Side-chain replacements in a nanobody directed at a Nocardia WXG100 protein

A glutamate exposed on a helix, ringed by a nanobody's CDR2 loop, was the most distinctive residue of this site. The target was a WXG100 family type VII secretion target from Nocardia, possibly a single domain of it. All structures and effects described here were computed and may not reflect real binding.

Target sequence: MNTGTYFYIEPDDLEQVATRLKSLAGFLDEQLDEYDAKIAALRATHWSGSAADAFGVAQSQWATAARTFVTAVMDAGEELDKHRAAFLRAQSLNTQMFGGK

Starting nanobody sequence: QVQLQESGGGLVQAGGSLRLSCAVSGSISNINSMDWYRQAPGKQRELVASLLRKGTTVYADSVKGRFTITRDNAKNTVYLQMNSLKPEDTAVYYCHAARNPFAVYDEEYAYWGQGTQVTVSS

In silico complex, binder last:
Amino acid sequence: MNTGTYFYIEPDDLEQVATRLKSLAGFLDEQLDEYDAKIAALRATHWSGSAADAFGVAQSQWATAARTFVTAVMDAGEELDKHRAAFLRAQSLNTQMFGGK
Amino acid sequence: QVQLQESGGGLVQAGGSLRLSCAVSGSISNINSMDWYRQAPGKQRELVASLLRKGTTVYADSVKGRFTITRDNAKNTVYLQMNSLKPEDTAVYYCHAARNPFAVYDEEYAYWGQGTQVTVSS
């Protein structure tokens, strides 16, 4: 046996990580929607001037970066699901070739 | 404080269906996630489905297309419709309410029901 790569990640453990990542992404996306709604409500008040404008630009840039991060988390979860599915297909094919079930 | 009461578990043949219910009582103002977990003998408790406050749903890939999580706000009840059941779905199913779906280990941020047994025979 070679090095420490002998220990596998079980398909059920991989599924759980993928599911949790996608739930985290969904949760963060909903929180960002709530934050955007609160910011929109603030901007609808009498707050104006150059300080309010500068805050608006900074907040918009931050919100864009935050949404990019959330998308990356969702994509990671989906990639894990794809890897798990590929592993199970390979396992099923080997069973059909050598034992059938 | 939130209290959760599951019902609807039982014994069913493979290919059959069950609907689990989770009655919710107490203050839910800080709850952003209603979830179903399951725990098979000798395994860790696993997230099966999440329903987030604004209606986003997430499913474990092994149940996607077979299980559906829904909510009836008038009855303060969350459901898990389980179709095309398989023996590997046999587990104790737990309702979970939390600030986020990751709050599985932190009791000050998460609430659990007592669990309901689902047994799928071949």

Residues are numbered sequentially along each chain, without an antibody numbering scheme. The glutamate was target Glu30, and the nanobody lay along its helix as far back as target Asp12. Each trial modified the reference, meaning the best design so far, initially the starting nanobody.

Trial 1. The binder with G55D was predicted to underperform the reference by a wide margin. Gly55, in CDR2, had only grazed target Glu30, and the variant yielded no reliable complex. An aspartate here may have been repelled by the glutamate, or the turn may have needed glycine's flexibility.

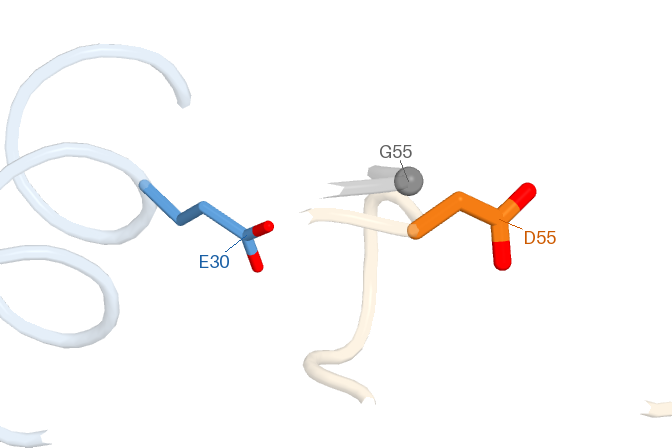
G55D beside target Glu30, with the old side chain gray, the new one orange and target residues blue. Each close-up shows one of several predicted models, with close polar atoms joined by dashes; the text counts only contacts that most of the models share.

Trial 2. N32I with R53Y was evaluated for its predicted effect on binding, and the call was strongly unfavorable. Asn32, in CDR1, had rested against target Phe27, while Arg53, in CDR2, formed a backbone hydrogen bond to target Glu30. Both replacements were more hydrophobic, but with no dependable pose their effects could not be separated.

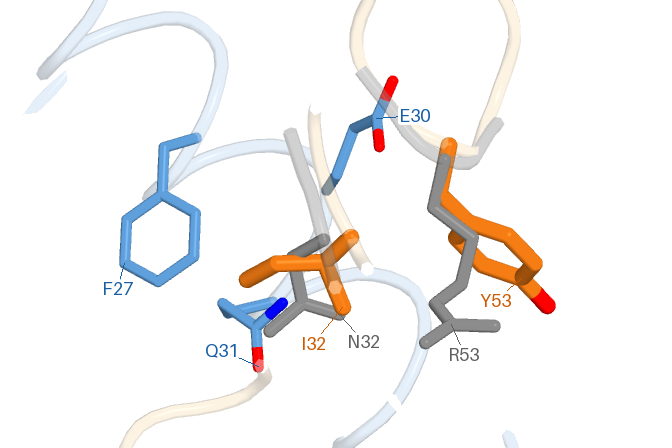
N32I and R53Y, laid onto the earlier pose, with target Phe27, Glu30 and Gln31.

Trial 3. What K54T produced in the model was much weaker binding. Lys54 of CDR2 had lain against target Glu30 and hydrogen-bonded to it through the backbone. The variant could not be placed with confidence. Short, neutral threonine plausibly lacked the reach and charge to complement this acidic stretch.

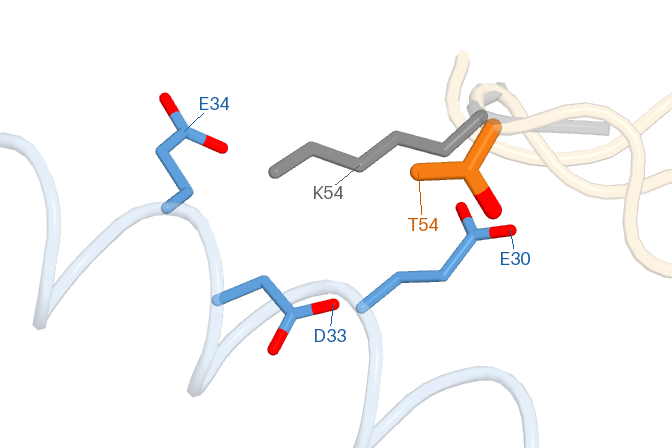
K54T, laid onto the earlier pose, with target Glu30, Asp33 and Glu34.

Trial 4. Predicted affinity following L52H and F102V turned out far lower. Leu52 of CDR2 had covered target Gly26, Phe27 and Glu30, and Phe102 of CDR3 had met target Leu24. No credible complex emerged. Either the more polar histidine or the smaller valine could have undermined this largely nonpolar contact.

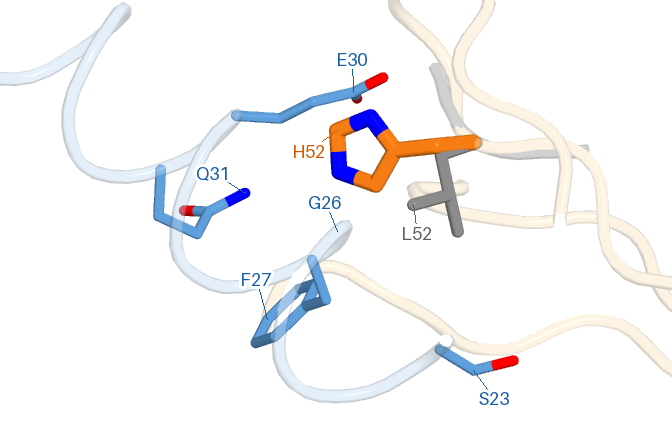
L52H, laid onto the earlier pose, with target Ser23, Gly26, Phe27, Glu30 and Gln31.

Trial 5. The variant carrying R53I and F102Y had a much lower predicted affinity than the reference. It removed a positive charge from the residue bonded to target Glu30 and added a hydroxyl to the ring contacting target Leu24. Its pose was too uncertain to reveal which mattered.

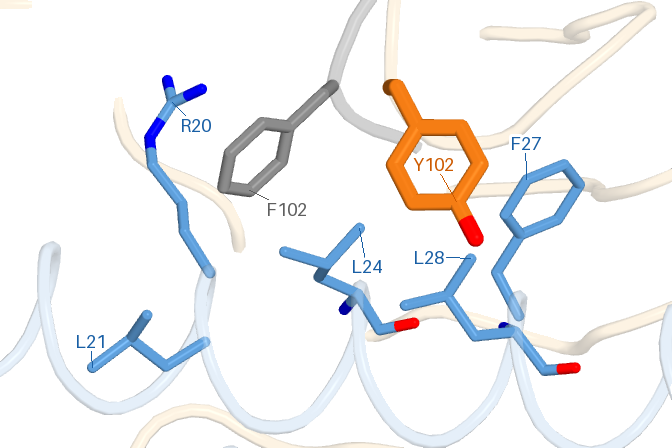
F102Y, laid onto the earlier pose, with target Arg20, Leu21, Leu24, Phe27 and Leu28.

Trial 6. The binder with L52P and V104I was expected to fall far short of the reference. Val104, in CDR3, had merely brushed target Arg20, whereas Leu52 spanned three target residues. Proline may have lost that packing and distorted CDR2, although no trustworthy pose was obtained and neither replacement was isolated.

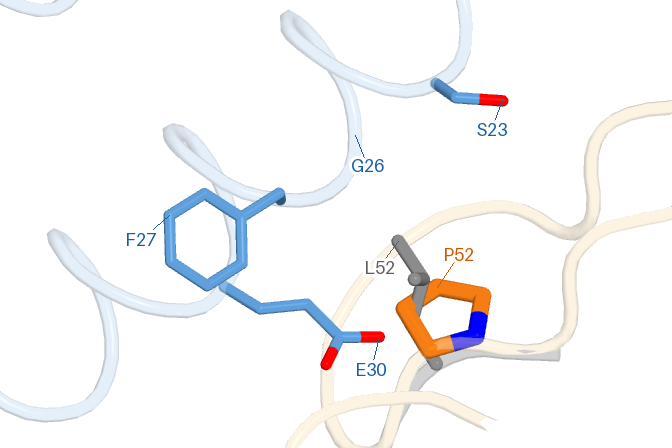
L52P, laid onto the earlier pose, with target Ser23, Gly26, Phe27 and Glu30.

Trial 7. When T56I was evaluated, the predicted effect on binding was strongly unfavorable. Thr56 of CDR2 had packed against target Glu30 and bonded to it through both backbone and side chain. Isoleucine has no hydroxyl, which probably helps explain why the variant found no settled position.

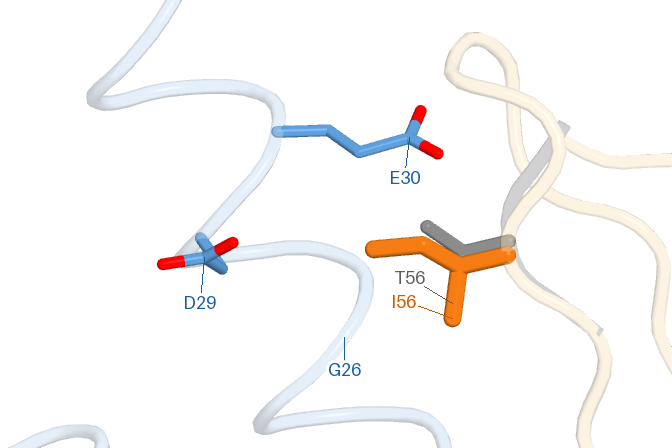
T56I, laid onto the earlier pose, with target Gly26, Asp29 and Glu30.

Trial 8. R53F produced weaker predicted binding. Phenylalanine retained the backbone hydrogen bond to target Glu30, but framework Glu46 lost its contact with target Gln16. The local contacts did not explain the decline; arginine's charge may have offered a general attraction to the acidic surface.

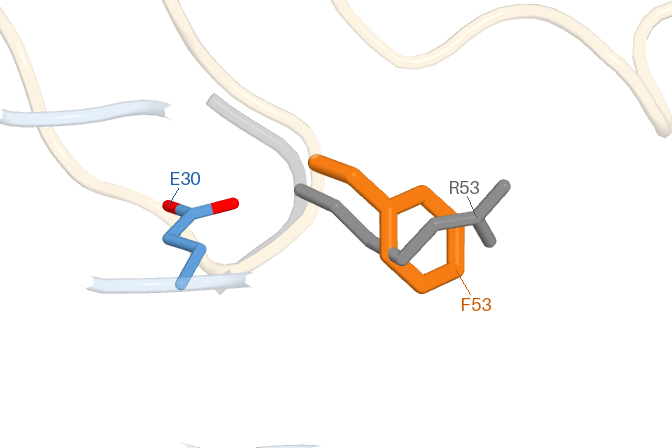
R53F beside target Glu30.

Trial 9. Computed affinity following N32R turned out far lower. Asn32 had touched target Phe27, and the arginine variant gave no convincing complex. Together with the earlier isoleucine variant, this suggested, without establishing, a preference for a compact polar residue.

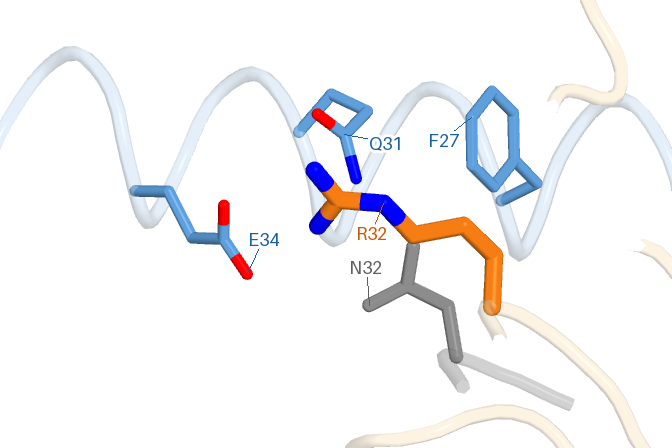
N32R with target Phe27, Gln31 and Glu34.

Trial 10. The variant combining V58I and Y59L, both in CDR2, had a higher predicted affinity and became the reference. Ile58 lay against target Lys22 and Ser23, as valine had, while Leu59, like tyrosine, only skimmed target Thr19 and Lys22. Isoleucine's extra carbon may have fitted more snugly along the lysine's aliphatic stem, but the gain belonged to the pair.

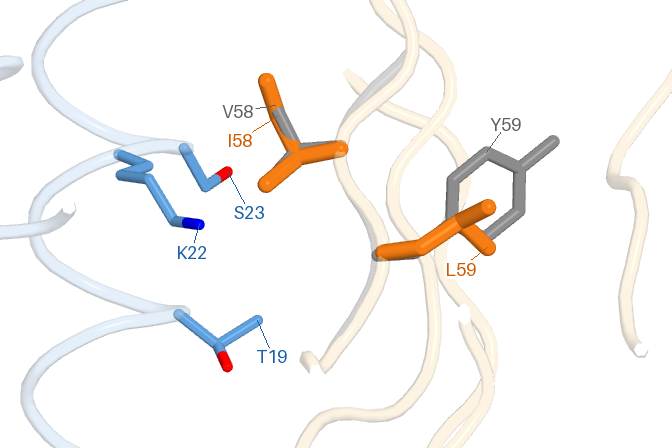
V58I and Y59L with target Thr19, Lys22 and Ser23.

Trial 11. The binder with G55R and I58Y was predicted to underperform the new reference severely. It adopted a different pose. Arg55 formed salt bridges with target Asp29 and Asp33 but pressed against the like-charged target Arg67. Tyr58 left target Lys22 and Ser23 for Ala40 and Ala44. Either bulky side chain may have been incompatible with the original fit.

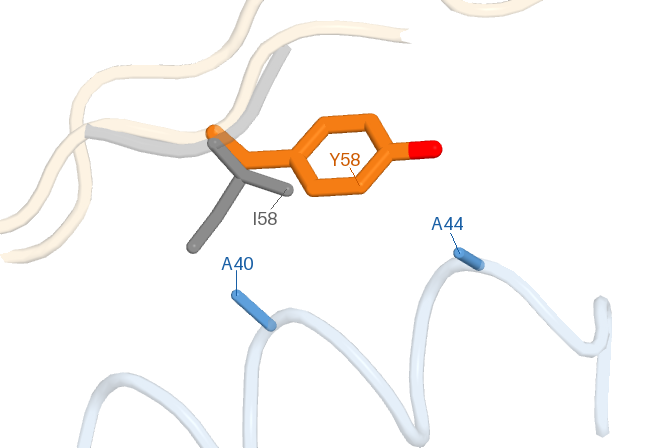
I58Y with target Ala40 and Ala44, the old binder laid onto the new pose.

Trial 12. N32Y with K54R was evaluated, and the predicted effect on binding was strongly unfavorable. In the reference, Asn32 contacted target Phe27, while Lys54 bonded to target Glu30, extended across Asp33 and Glu34, and formed a salt bridge with the latter. No reliable pose remained. Since arginine preserved the charge, side-chain size or shape at either position was a possible cause.

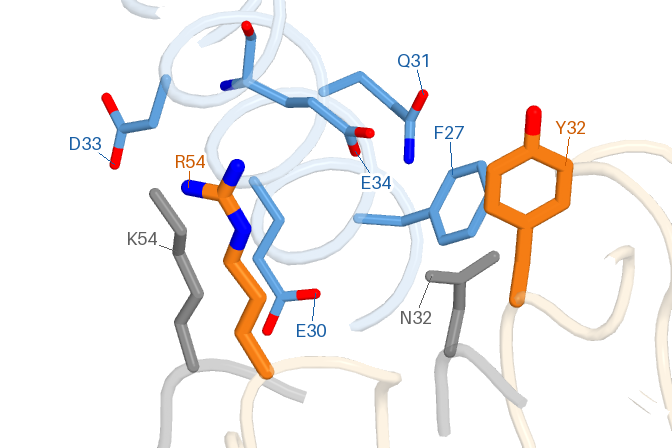
K54R and N32Y with target Phe27, Glu30, Gln31, Asp33 and Glu34.

Trial 13. What S50N produced was tighter predicted binding, and it was carried forward alongside V58I and Y59L. Asn50, in CDR2, kept serine's hydrogen bond to target Ser23. Elsewhere, Gly55 gained a backbone hydrogen bond to target Glu30 and Thr56 settled against that residue, while Phe102 lost a contact with target Leu28. The longer amide may have allowed CDR2 to sit better around the glutamate.

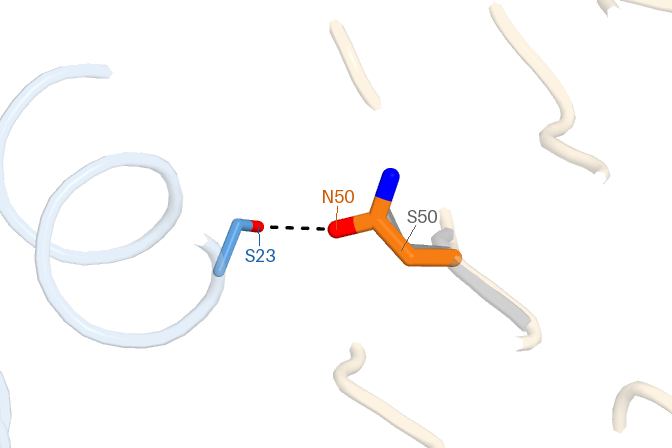
S50N beside target Ser23.

Trial 14. Modelled affinity following L52Y and F102I turned out far lower. Tyr52 kept leucine's contacts with target Gly26, Phe27 and Glu30 and added a hydrogen bond to the backbone of target Ser23. Ile102 touched target Phe27 as well as Leu24. Framework Ala60, however, parted from target Glu15. That hinted at a shifted fit, but the contacts did not account for so large a loss.

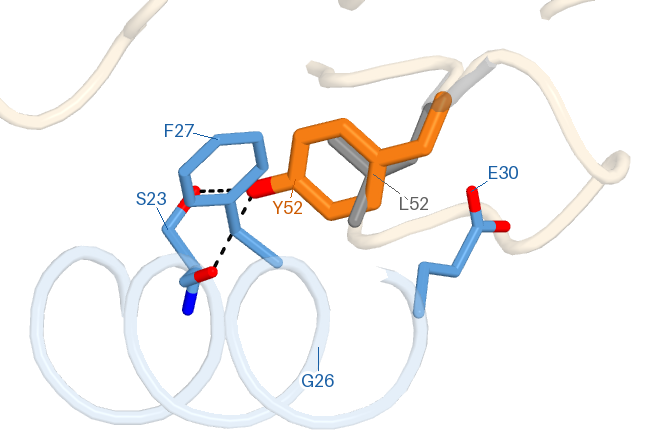
L52Y with target Ser23, Gly26, Phe27 and Glu30.

Trial 15. The variant with F102Y alone had a lower predicted affinity than the reference. Tyr102 still met target Leu24, and it also packed against target Arg20 and hydrogen-bonded to its backbone. The new bond may not have repaid the cost of removing water from the hydroxyl.

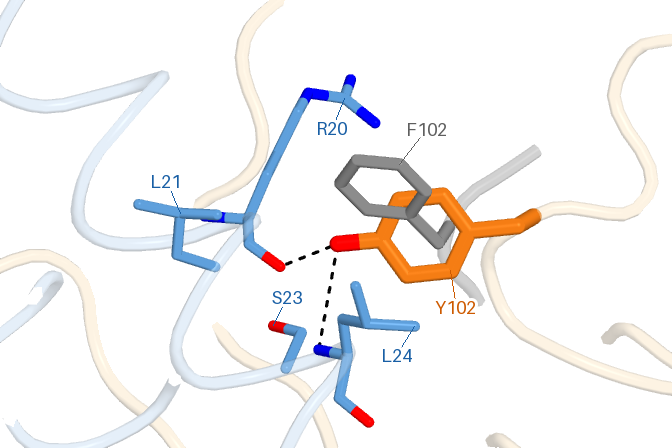
F102Y with target Arg20, Leu21, Ser23 and Leu24.

Trial 16. The binder with L52K was expected to underperform the reference greatly. Leucine's contacts with target Gly26, Phe27 and Glu30 gave way to an unresolved pose, despite the lysine's potential attraction to the glutamate. In keeping with the histidine, proline and tyrosine variants, this suggested a need for leucine's nonpolar shape.

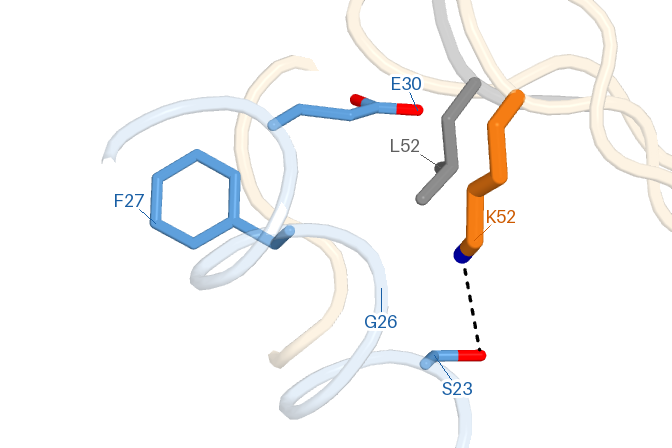
L52K, laid onto the earlier pose, with target Ser23, Gly26, Phe27 and Glu30.

The best design overall was that of trial 13, carrying S50N, V58I and Y59L. It was predicted to bind far better than the starting nanobody, although its interface was modelled with only moderate confidence.

Final nanobody sequence: QVQLQESGGGLVQAGGSLRLSCAVSGSISNINSMDWYRQAPGKQRELVANLLRKGTTILADSVKGRFTITRDNAKNTVYLQMNSLKPEDTAVYYCHAARNPFAVYDEEYAYWGQGTQVTVSS

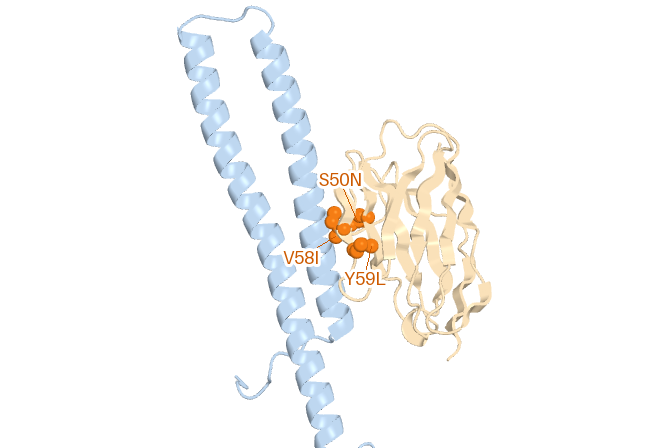
The final complex, with the target pale blue, the binder pale orange and side chains differing from the start as orange spheres.

The predictions favored a binder that surrounded target Glu30 with backbone hydrogen bonds from positions 53 to 56, with positive side chains at 53 and 54, glycine at 55 and a hydroxyl at 56. The nonpolar patch at target Leu24, Gly26 and Phe27 was best served by the binder's Leu52 and Phe102, with Asn32 and Pro101 alongside. Near target Lys22 and Ser23, the preference was for an amide at 50 and the aliphatic pair Ile58 and Leu59. Framework Lys43, Leu47, Asp61 and Ser62 contacted target Asp12, Gln16 and Glu15, but were never varied.

The predictions argued against charge at 52 or 55, arginine at 32, loss of the positive charge at 53 or 54, and loss of the hydroxyl at 56. They also discouraged introducing tyrosine at the interface, which gave weaker modelled binding in every variant that did so, even where it added a hydrogen bond, though it was tested alone only at 102.